# An antibody Fv against a bacterial VOC family protein

Target, a VOC family protein from bacteria: MLGGAQPVAFLAITDVERAKAFYGDVLGLRLISDDPFALVFDLAGVSLRLQKLREFLPHSFTSLGWQVDDATAVIVALRARGVEFERYGFIEQDADGLWTAPGGTRVAWFKDPDGNLLSLTQHAAG

Starting antibody Fv: VH: QITLKESGPTLVKPTQTLTLTCTFSGFSFSFGLYVDSWIRQPPGKALEWLALILLEDGKSNNPSLKSRLTVTKDTSKNQVVLTMTNMDPVDTATYYCARTEMDGSRSYWGQGTLVTVSS VL: DIQMTQSPSSLSTSVGDRVTITCRASQGVSRFFAWYQQKPGKAPKLLIYEASNLASGVASRFSGSGSGTDFTFTISSLQPEDVATYFCQQHSSGTVTFGQGTKLEIK

Co-folded model of the target and the binder:
Amino acid sequence: MLGGAQPVAFLAITDVERAKAFYGDVLGLRLISDDPFALVFDLAGVSLRLQKLREFLPHSFTSLGWQVDDATAVIVALRARGVEFERYGFIEQDADGLWTAPGGTRVAWFKDPDGNLLSLTQHAAG
Amino acid sequence: QITLKESGPTLVKPTQTLTLTCTFSGFSFSFGLYVDSWIRQPPGKALEWLALILLEDGKSNNPSLKSRLTVTKDTSKNQVVLTMTNMDPVDTATYYCARTEMDGSRSYWGQGTLVTVSS
Amino acid sequence: DIQMTQSPSSLSTSVGDRVTITCRASQGVSRFFAWYQQKPGKAPKLLIYEASNLASGVASRFSGSGSGTDFTFTISSLQPEDVATYFCQQHSSGTVTFGQGTKLEIK
């Protein structure tokens, strides 16, 4: 029933202008609207609602991720725009912060300004 | 509250293969990336890391023991299993399993199980 | 392989004293570094993560500092319940190594 319905994604933010700069200028998402309760961005045809909260403690799980064709190229571009990629000592990450899973899938993690954990995934070439 | 419990044989003969199971139960407020690890401690000696496994089935073994170690995870049973081949009396130790947040901020340990290797 | 050298191997001091334990890594581990407390018969308990952050529920008299290769753990005023063995631990580059431990006793 919902498999054919248009989804909406949600994240929490605590600073509107900071979130606009990050999601709009840094990530390159198109701003759709700025209403009293949320910023709304276009997320490849899905609405991303950034809910405006007075305070927020982010969880450490990945809240939103992008599948990309060339993770290294995306990382280089985002780092040039001030994004710092997460490094976790327990795993082997290359100089760009990429972890290669068994099977060849490559993953890198970064945070938005409110600490929402985001990711890039490059699947193994088929 | 998450609970970890090690189970398996407490007495093993030299050359046998040890299989230990870590069973996770209860609730954890750890909702992010984490690793599950096996660590051992010979009586009166330092802690020695054996292996870790990621939720996504990524594995890393202690290089000095890597040919002897296999770690597997069965998420349907909430279990992580350590297999260690060719046991020797020097492998006598308390064996612990642990779950640690990837940022290192929280670490949950089982009570440990003493495994004695003797003929 | 990264080796962790912990100093001293044992320490005996008085309640209320300041305790300092050091740990040196054989190569840089950045801040992927932790301190654990282990009481007899118990599993280790995390005290300090990322070299200097106090883990949840840990008393404020415990602290850590350092980065790279040289790390220091401090108890500002020793309490009777702090009698334990203390371990440093690195978790850089996909491996984990513990120091050999420091046994802390009260005179």

The prefixes H: and L: mark the binder's heavy and light chains, and residues without a prefix belong to the target. Numbering is sequential along each chain and follows no antibody scheme. All structures and binding outcomes here were predicted by computer, and none was measured.

The site combined a loop running from Arg87 to Glu92, a second loop bearing Ser60 and Phe61, and strand residues including Trp99 and Trp109. In the starting model, Phe90 was surrounded by H:Val35, H:Thr100, L:His91 and L:Val96, while the backbone of CDR-L3 hydrogen-bonded to that of Gly89 and Phe90. Nearby, L:Phe32 lay along Arg87, Tyr88 and Gly89, and H:Met102 rested against Tyr88 and Ile91. H:Leu54 reached Ile91 and Trp99, and both H:Leu33 and H:Glu101 formed hydrogen bonds with Ser60.

## The heavy chain at Ser60 and Phe90

The starting design served as the current lead, against which variants were compared. Once H:F31T was introduced into CDR-H1, the predicted interaction with the target persisted essentially unaltered. H:Phe31 had only grazed Ser60 and Phe61, and the threonine made a backbone hydrogen bond to Ser60. The ring appeared dispensable, but the exchange offered no clear advantage and was not kept.

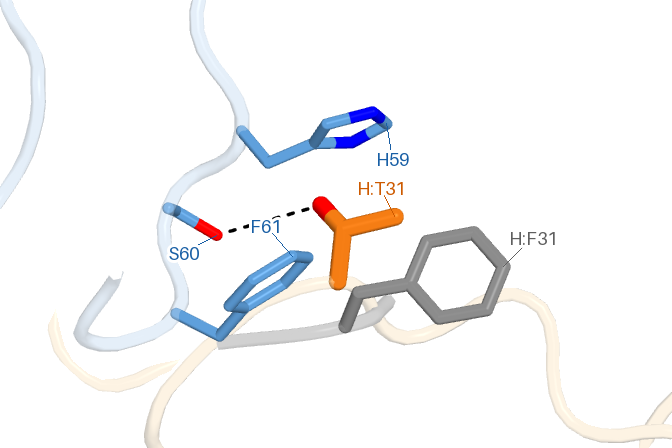
H:F31T beside His59, Ser60 and Phe61, with the old side chain in gray, the new one in orange and the target's residues in blue. Each close-up shows one of several predicted models, with close polar atoms joined by dashes; only those that persist from model to model count as bonds in the text.

Per the model, H:T100K in CDR-H3 probably left recognition of the target intact. Lysine lay against Phe90 as threonine had, perhaps using the hydrocarbon part of its side chain. H:Asp103 gained contact with Tyr88, and L:His91 met Gly89 and hydrogen-bonded to the Tyr88 backbone. These additions brought no evident benefit, and the current lead stayed.

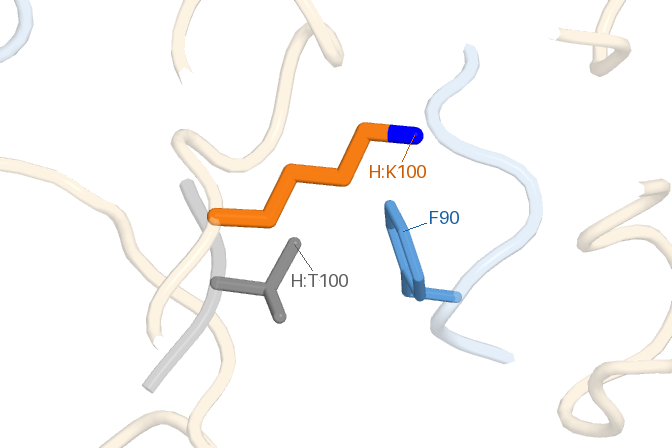
H:T100K next to the target's Phe90.

## The light chain along Gly89 and Phe90

Predicted binding after the paired mutations L:F32D and L:G94W was much weaker. The model could not place this variant reliably, so its new contacts were unknown. Aspartate removed a CDR-L1 ring that had covered Arg87 through Gly89, while tryptophan added bulk where the CDR-L3 backbone had bonded to Gly89. Either change could have disrupted the fit, and both were dropped.

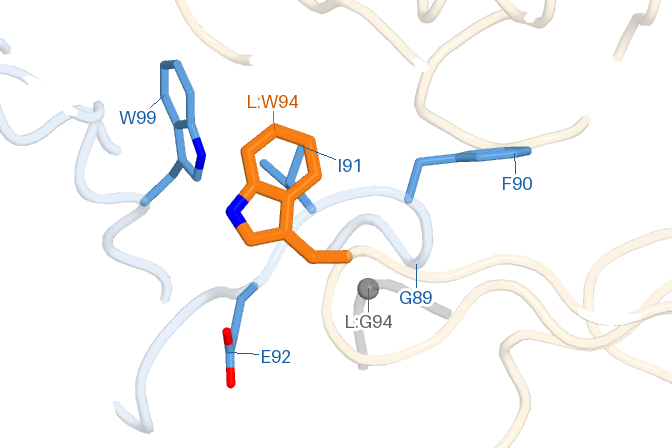
L:G94W with the target's Gly89 to Glu92 and Trp99.

With L:S93V, modelled binding stayed put. Valine preserved the hydrogen bond that serine had made to Gly89. Because that bond joined two backbones, it did not need the serine hydroxyl. The current lead kept its serine.

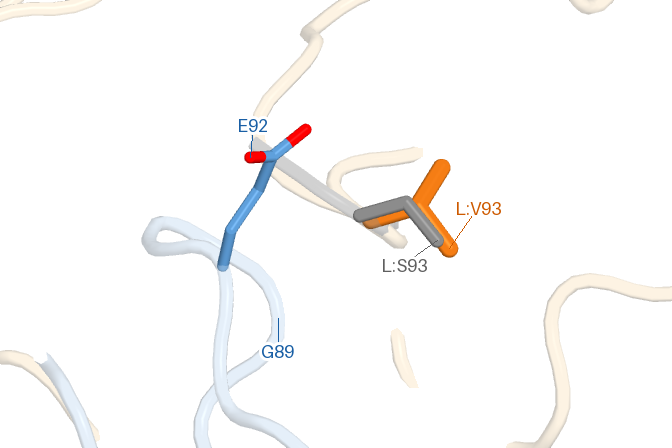
L:S93V near the target's Gly89 and Glu92.

Once H:V35W, L:H91L and L:S93Y were introduced together, the predicted interaction weakened, and no dependable arrangement of the complex emerged. H:Val35 and L:His91 had both flanked Phe90, and L:Ser93 had bonded to Gly89. Tryptophan may have crowded the space for the Phe90 ring, but its effect could not be separated from those of the other mutations. None was retained.

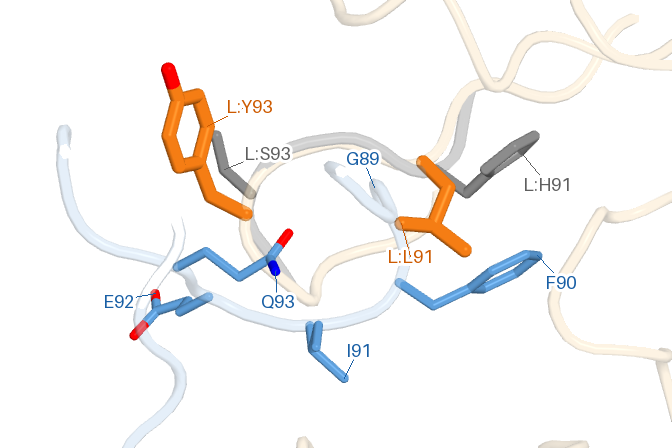
L:S93Y and L:H91L beside Gly89 to Gln93, with the variant laid onto the earlier design's pose.

## Around Tyr88, Gly89 and Ile91

Per the model, H:L52W together with H:M102L probably enhanced recognition of the target. In CDR-H2, H:Leu52 had scarcely reached Phe90, whereas tryptophan lay against both Phe90 and Ile91. In CDR-H3, leucine kept methionine's contacts with Tyr88 and Ile91 and added Phe90. Elsewhere, H:Asp103 met Tyr88, H:Leu54 left Ile91, and the backbone bond of L:Gly94 moved from Gly89 to Phe90.

Fuller burial of this hydrophobic loop was a plausible explanation, although neither mutation was tested alone. The variant became the current lead.

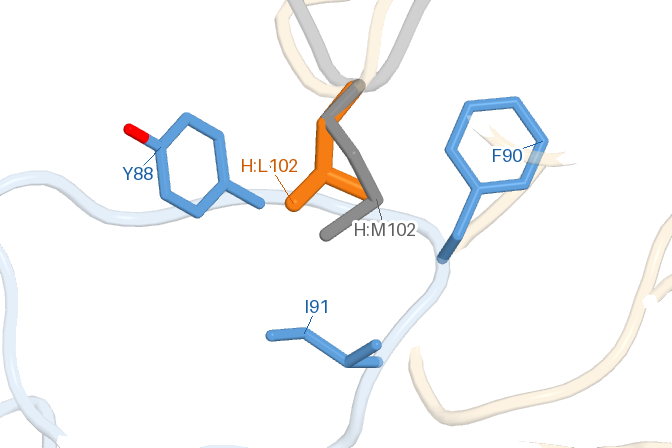
H:M102L with the target's Tyr88, Phe90 and Ile91.

Computed binding after L:S93R was weaker. Arginine preserved the backbone bond to Gly89, and L:Gly94 even regained its own bond to that residue, so the contacts did not explain the decline. Valine had been tolerated here in the starting design, which hinted that arginine's length or charge was the difficulty. Serine was retained.

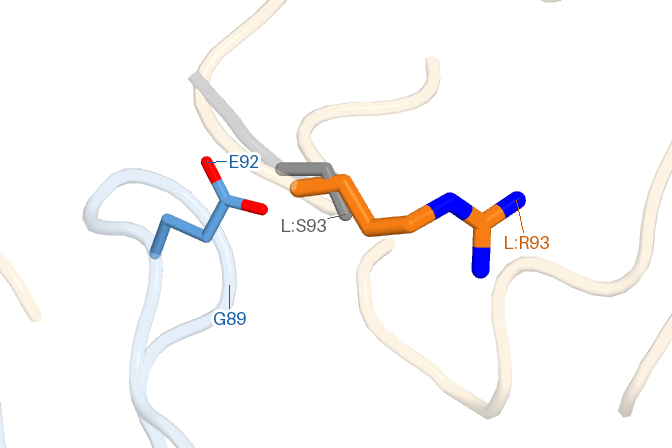
L:S93R near the target's Gly89 and Glu92.

With H:L102T, predicted binding went down sharply. Leucine had touched Tyr88, Phe90 and Ile91, but the shorter, more polar threonine reached only Tyr88. H:Leu54 also parted from Trp99, and H:Asp103 from Tyr88. As a single mutation, this was direct evidence that the position mattered, probably because a longer nonpolar side chain could span the loop's hydrophobic face. Leucine stayed.

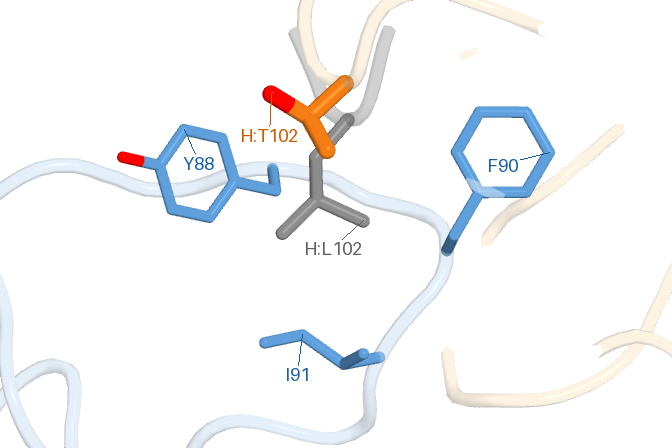
H:L102T with the target's Tyr88, Phe90 and Ile91.

Once H:F31S, H:G58A and H:L102H were introduced, the modelled interaction weakened. H:Ser31 lost the faint contact that phenylalanine had made, while H:Ala58 met Trp99 and Trp109 where glycine had only brushed Trp99. H:His102 kept Tyr88 and formed hydrogen bonds to the backbones of Arg87 and Gly89, but gave up Phe90 and Ile91.

The binder also shifted on the target. H:Trp52 reached Trp99, H:Leu54 moved from Trp99 to Tyr88 and Trp109, H:Leu33 lost Trp109, and H:Thr100 lost Phe90. The new contacts may not have repaid the lost packing around Phe90, though no single mutation could be blamed. The variant was set aside.

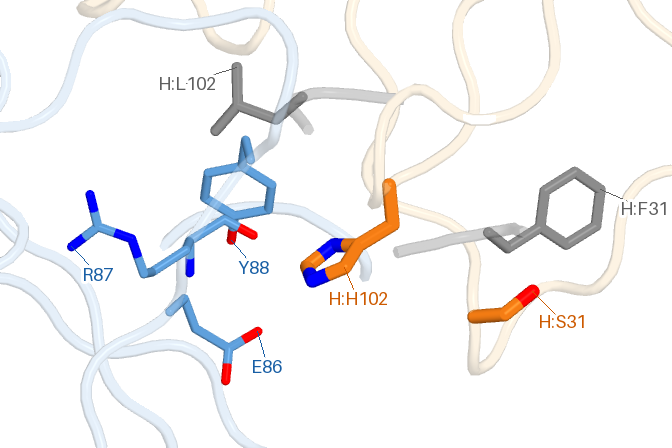
H:L102H and H:F31S with Glu86, Arg87 and Tyr88, the old binder being laid onto the new pose.

According to the model, the combination of H:W52V, H:T100Y and L:F32Y probably impaired recognition. Both tyrosines kept their predecessors' partners, Phe90 for H:Tyr100 and Arg87 through Gly89 for L:Tyr32. The small H:Val52, however, lost Ile91 and hardly reached Phe90. H:Leu54 recovered Ile91, but H:Leu102 and L:Gly94 both lost their hold on Phe90. Looser enclosure of that residue was one possible cause, and a cost from either tyrosine could not be excluded. The current lead was unchanged.

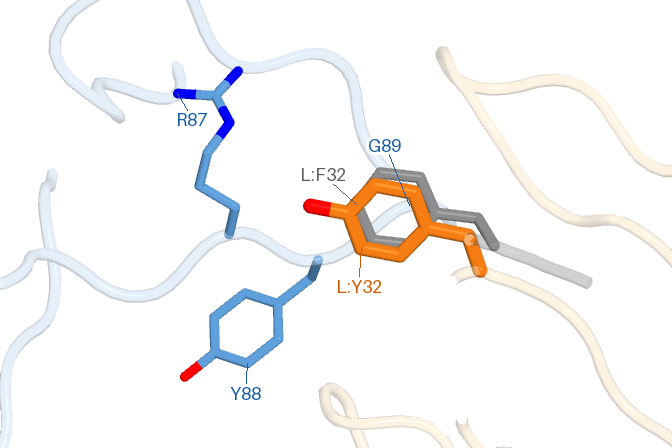
L:F32Y alongside the target's Arg87, Tyr88 and Gly89.

## CDR-H2 and the surface around Trp99

Predicted binding after H:L55P was stronger. Neither leucine nor proline made lasting contact with the target, but the neighbouring H:Leu54 regained Ile91. Proline restricts the backbone, so it may have favored a loop shape that presented its neighbour better. This variant became the current lead.

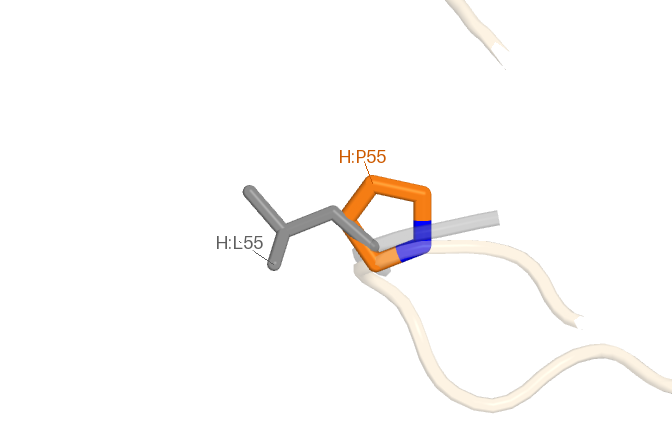
H:L55P, with no target residue close enough to be drawn.

With H:W52L, H:L54V and H:E56L together, computed binding went up. H:Glu56 had touched only Trp99, whereas leucine extended across Trp99, Ala101 and Thr105, a largely nonpolar patch that would be expected to suit it better than a carboxylate. H:Val54 kept Ile91 and Trp99. The restored H:Leu52 gave up Ile91 and merely skimmed Phe90, so tryptophan was not essential there.

Elsewhere, H:Phe29 met Phe61 and L:Gly94 bonded to Gly89 again, while H:Leu33 lost Tyr88 and Leu117, and H:Leu102 lost Phe90. The wider reach of H:Leu56 was an attractive explanation, but the gain belonged to the three mutations as a group. All were carried into the current lead.

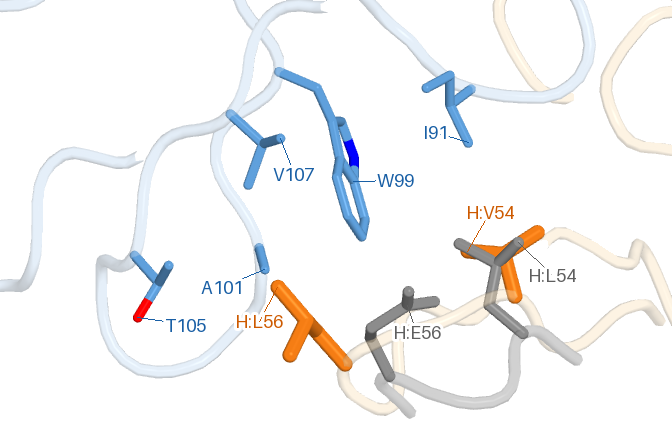
H:E56L and H:L54V with the target's Ile91, Trp99, Ala101, Thr105 and Val107.

## The Phe90 pocket and the rim of the site

Once H:V35Y and L:G94R were introduced, the predicted interaction weakened greatly, and the model found no trustworthy placement for the binder. Valine had bordered Phe90, and glycine had bonded to the Gly89 backbone. As in the earlier variants that enlarged either residue, crowding was a reasonable inference, although neither position was ever mutated alone. The pair was discarded.

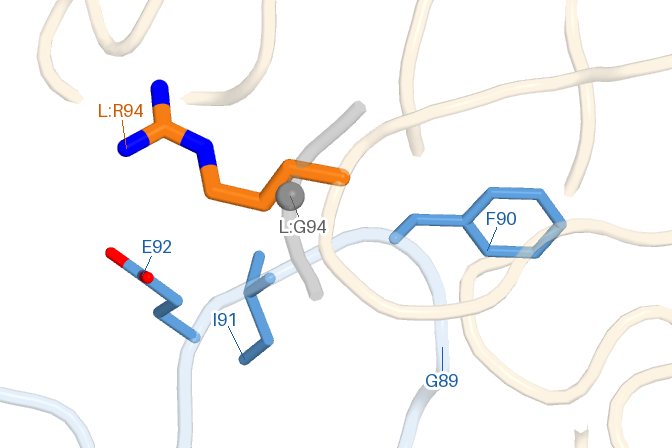
L:G94R beside the target's Gly89, Phe90, Ile91 and Glu92.

Per the model, H:F29L with L:S30E and L:R31K probably left recognition about as it was. H:Leu29 lost phenylalanine's contact with Phe61, and L:Lys31 lost arginine's glancing contact with Arg87. L:Glu30 formed a salt bridge to Arg87 where serine had had no stable partner, and H:Leu102 picked up contact with Ile91. The gains and losses may have cancelled, or each may have mattered little. These mutations were not adopted.

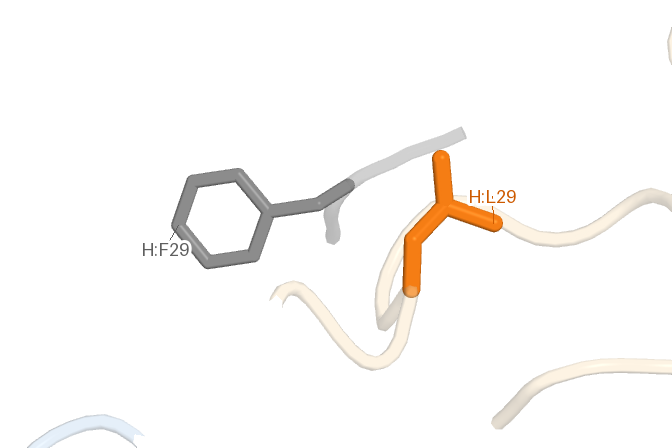
H:F29L, with the old binder laid onto the new pose and no target residue near enough to be drawn.

## The whole interface

The best design overall carried H:L54V, H:L55P, H:E56L and H:M102L. Its predicted binding was far stronger than that of the starting design, and the model was moderately confident of its interface.

Final sequence: VH: QITLKESGPTLVKPTQTLTLTCTFSGFSFSFGLYVDSWIRQPPGKALEWLALIVPLDGKSNNPSLKSRLTVTKDTSKNQVVLTMTNMDPVDTATYYCARTELDGSRSYWGQGTLVTVSS VL: DIQMTQSPSSLSTSVGDRVTITCRASQGVSRFFAWYQQKPGKAPKLLIYEASNLASGVASRFSGSGSGTDFTFTISSLQPEDVATYFCQQHSSGTVTFGQGTKLEIK

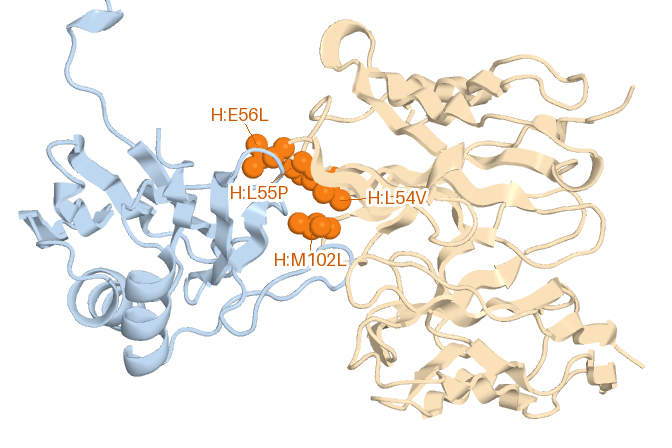
The whole final complex, with the target in pale blue, the binder in pale orange and the side chains that differ from the start as orange spheres.

The predictions favored a binder that enclosed Phe90 with H:Val35, H:Thr100, L:His91 and L:Val96, laid an aromatic L:Phe32 along Arg87 to Gly89, and paired the CDR-L3 backbone with the same loop. Beside Tyr88, they preferred a nonpolar side chain with the reach of H:Leu102. In CDR-H2, they favored H:Pro55, probably for loop shape, and a combination that set the hydrophobic H:Val54 and H:Leu56 against the Trp99 surface. H:Phe29, H:Leu33 and H:Glu101 completed the interface at Ser60 and Phe61.

The predictions disfavored threonine in place of H:Leu102 and arginine in place of L:Ser93. On the less direct evidence of combined mutations, they also argued against bulky replacements for H:Val35 or L:Gly94, aspartate for L:Phe32 and histidine for H:Leu102. Variants that added a hydrogen bond or salt bridge at the rim showed no clear predicted gain.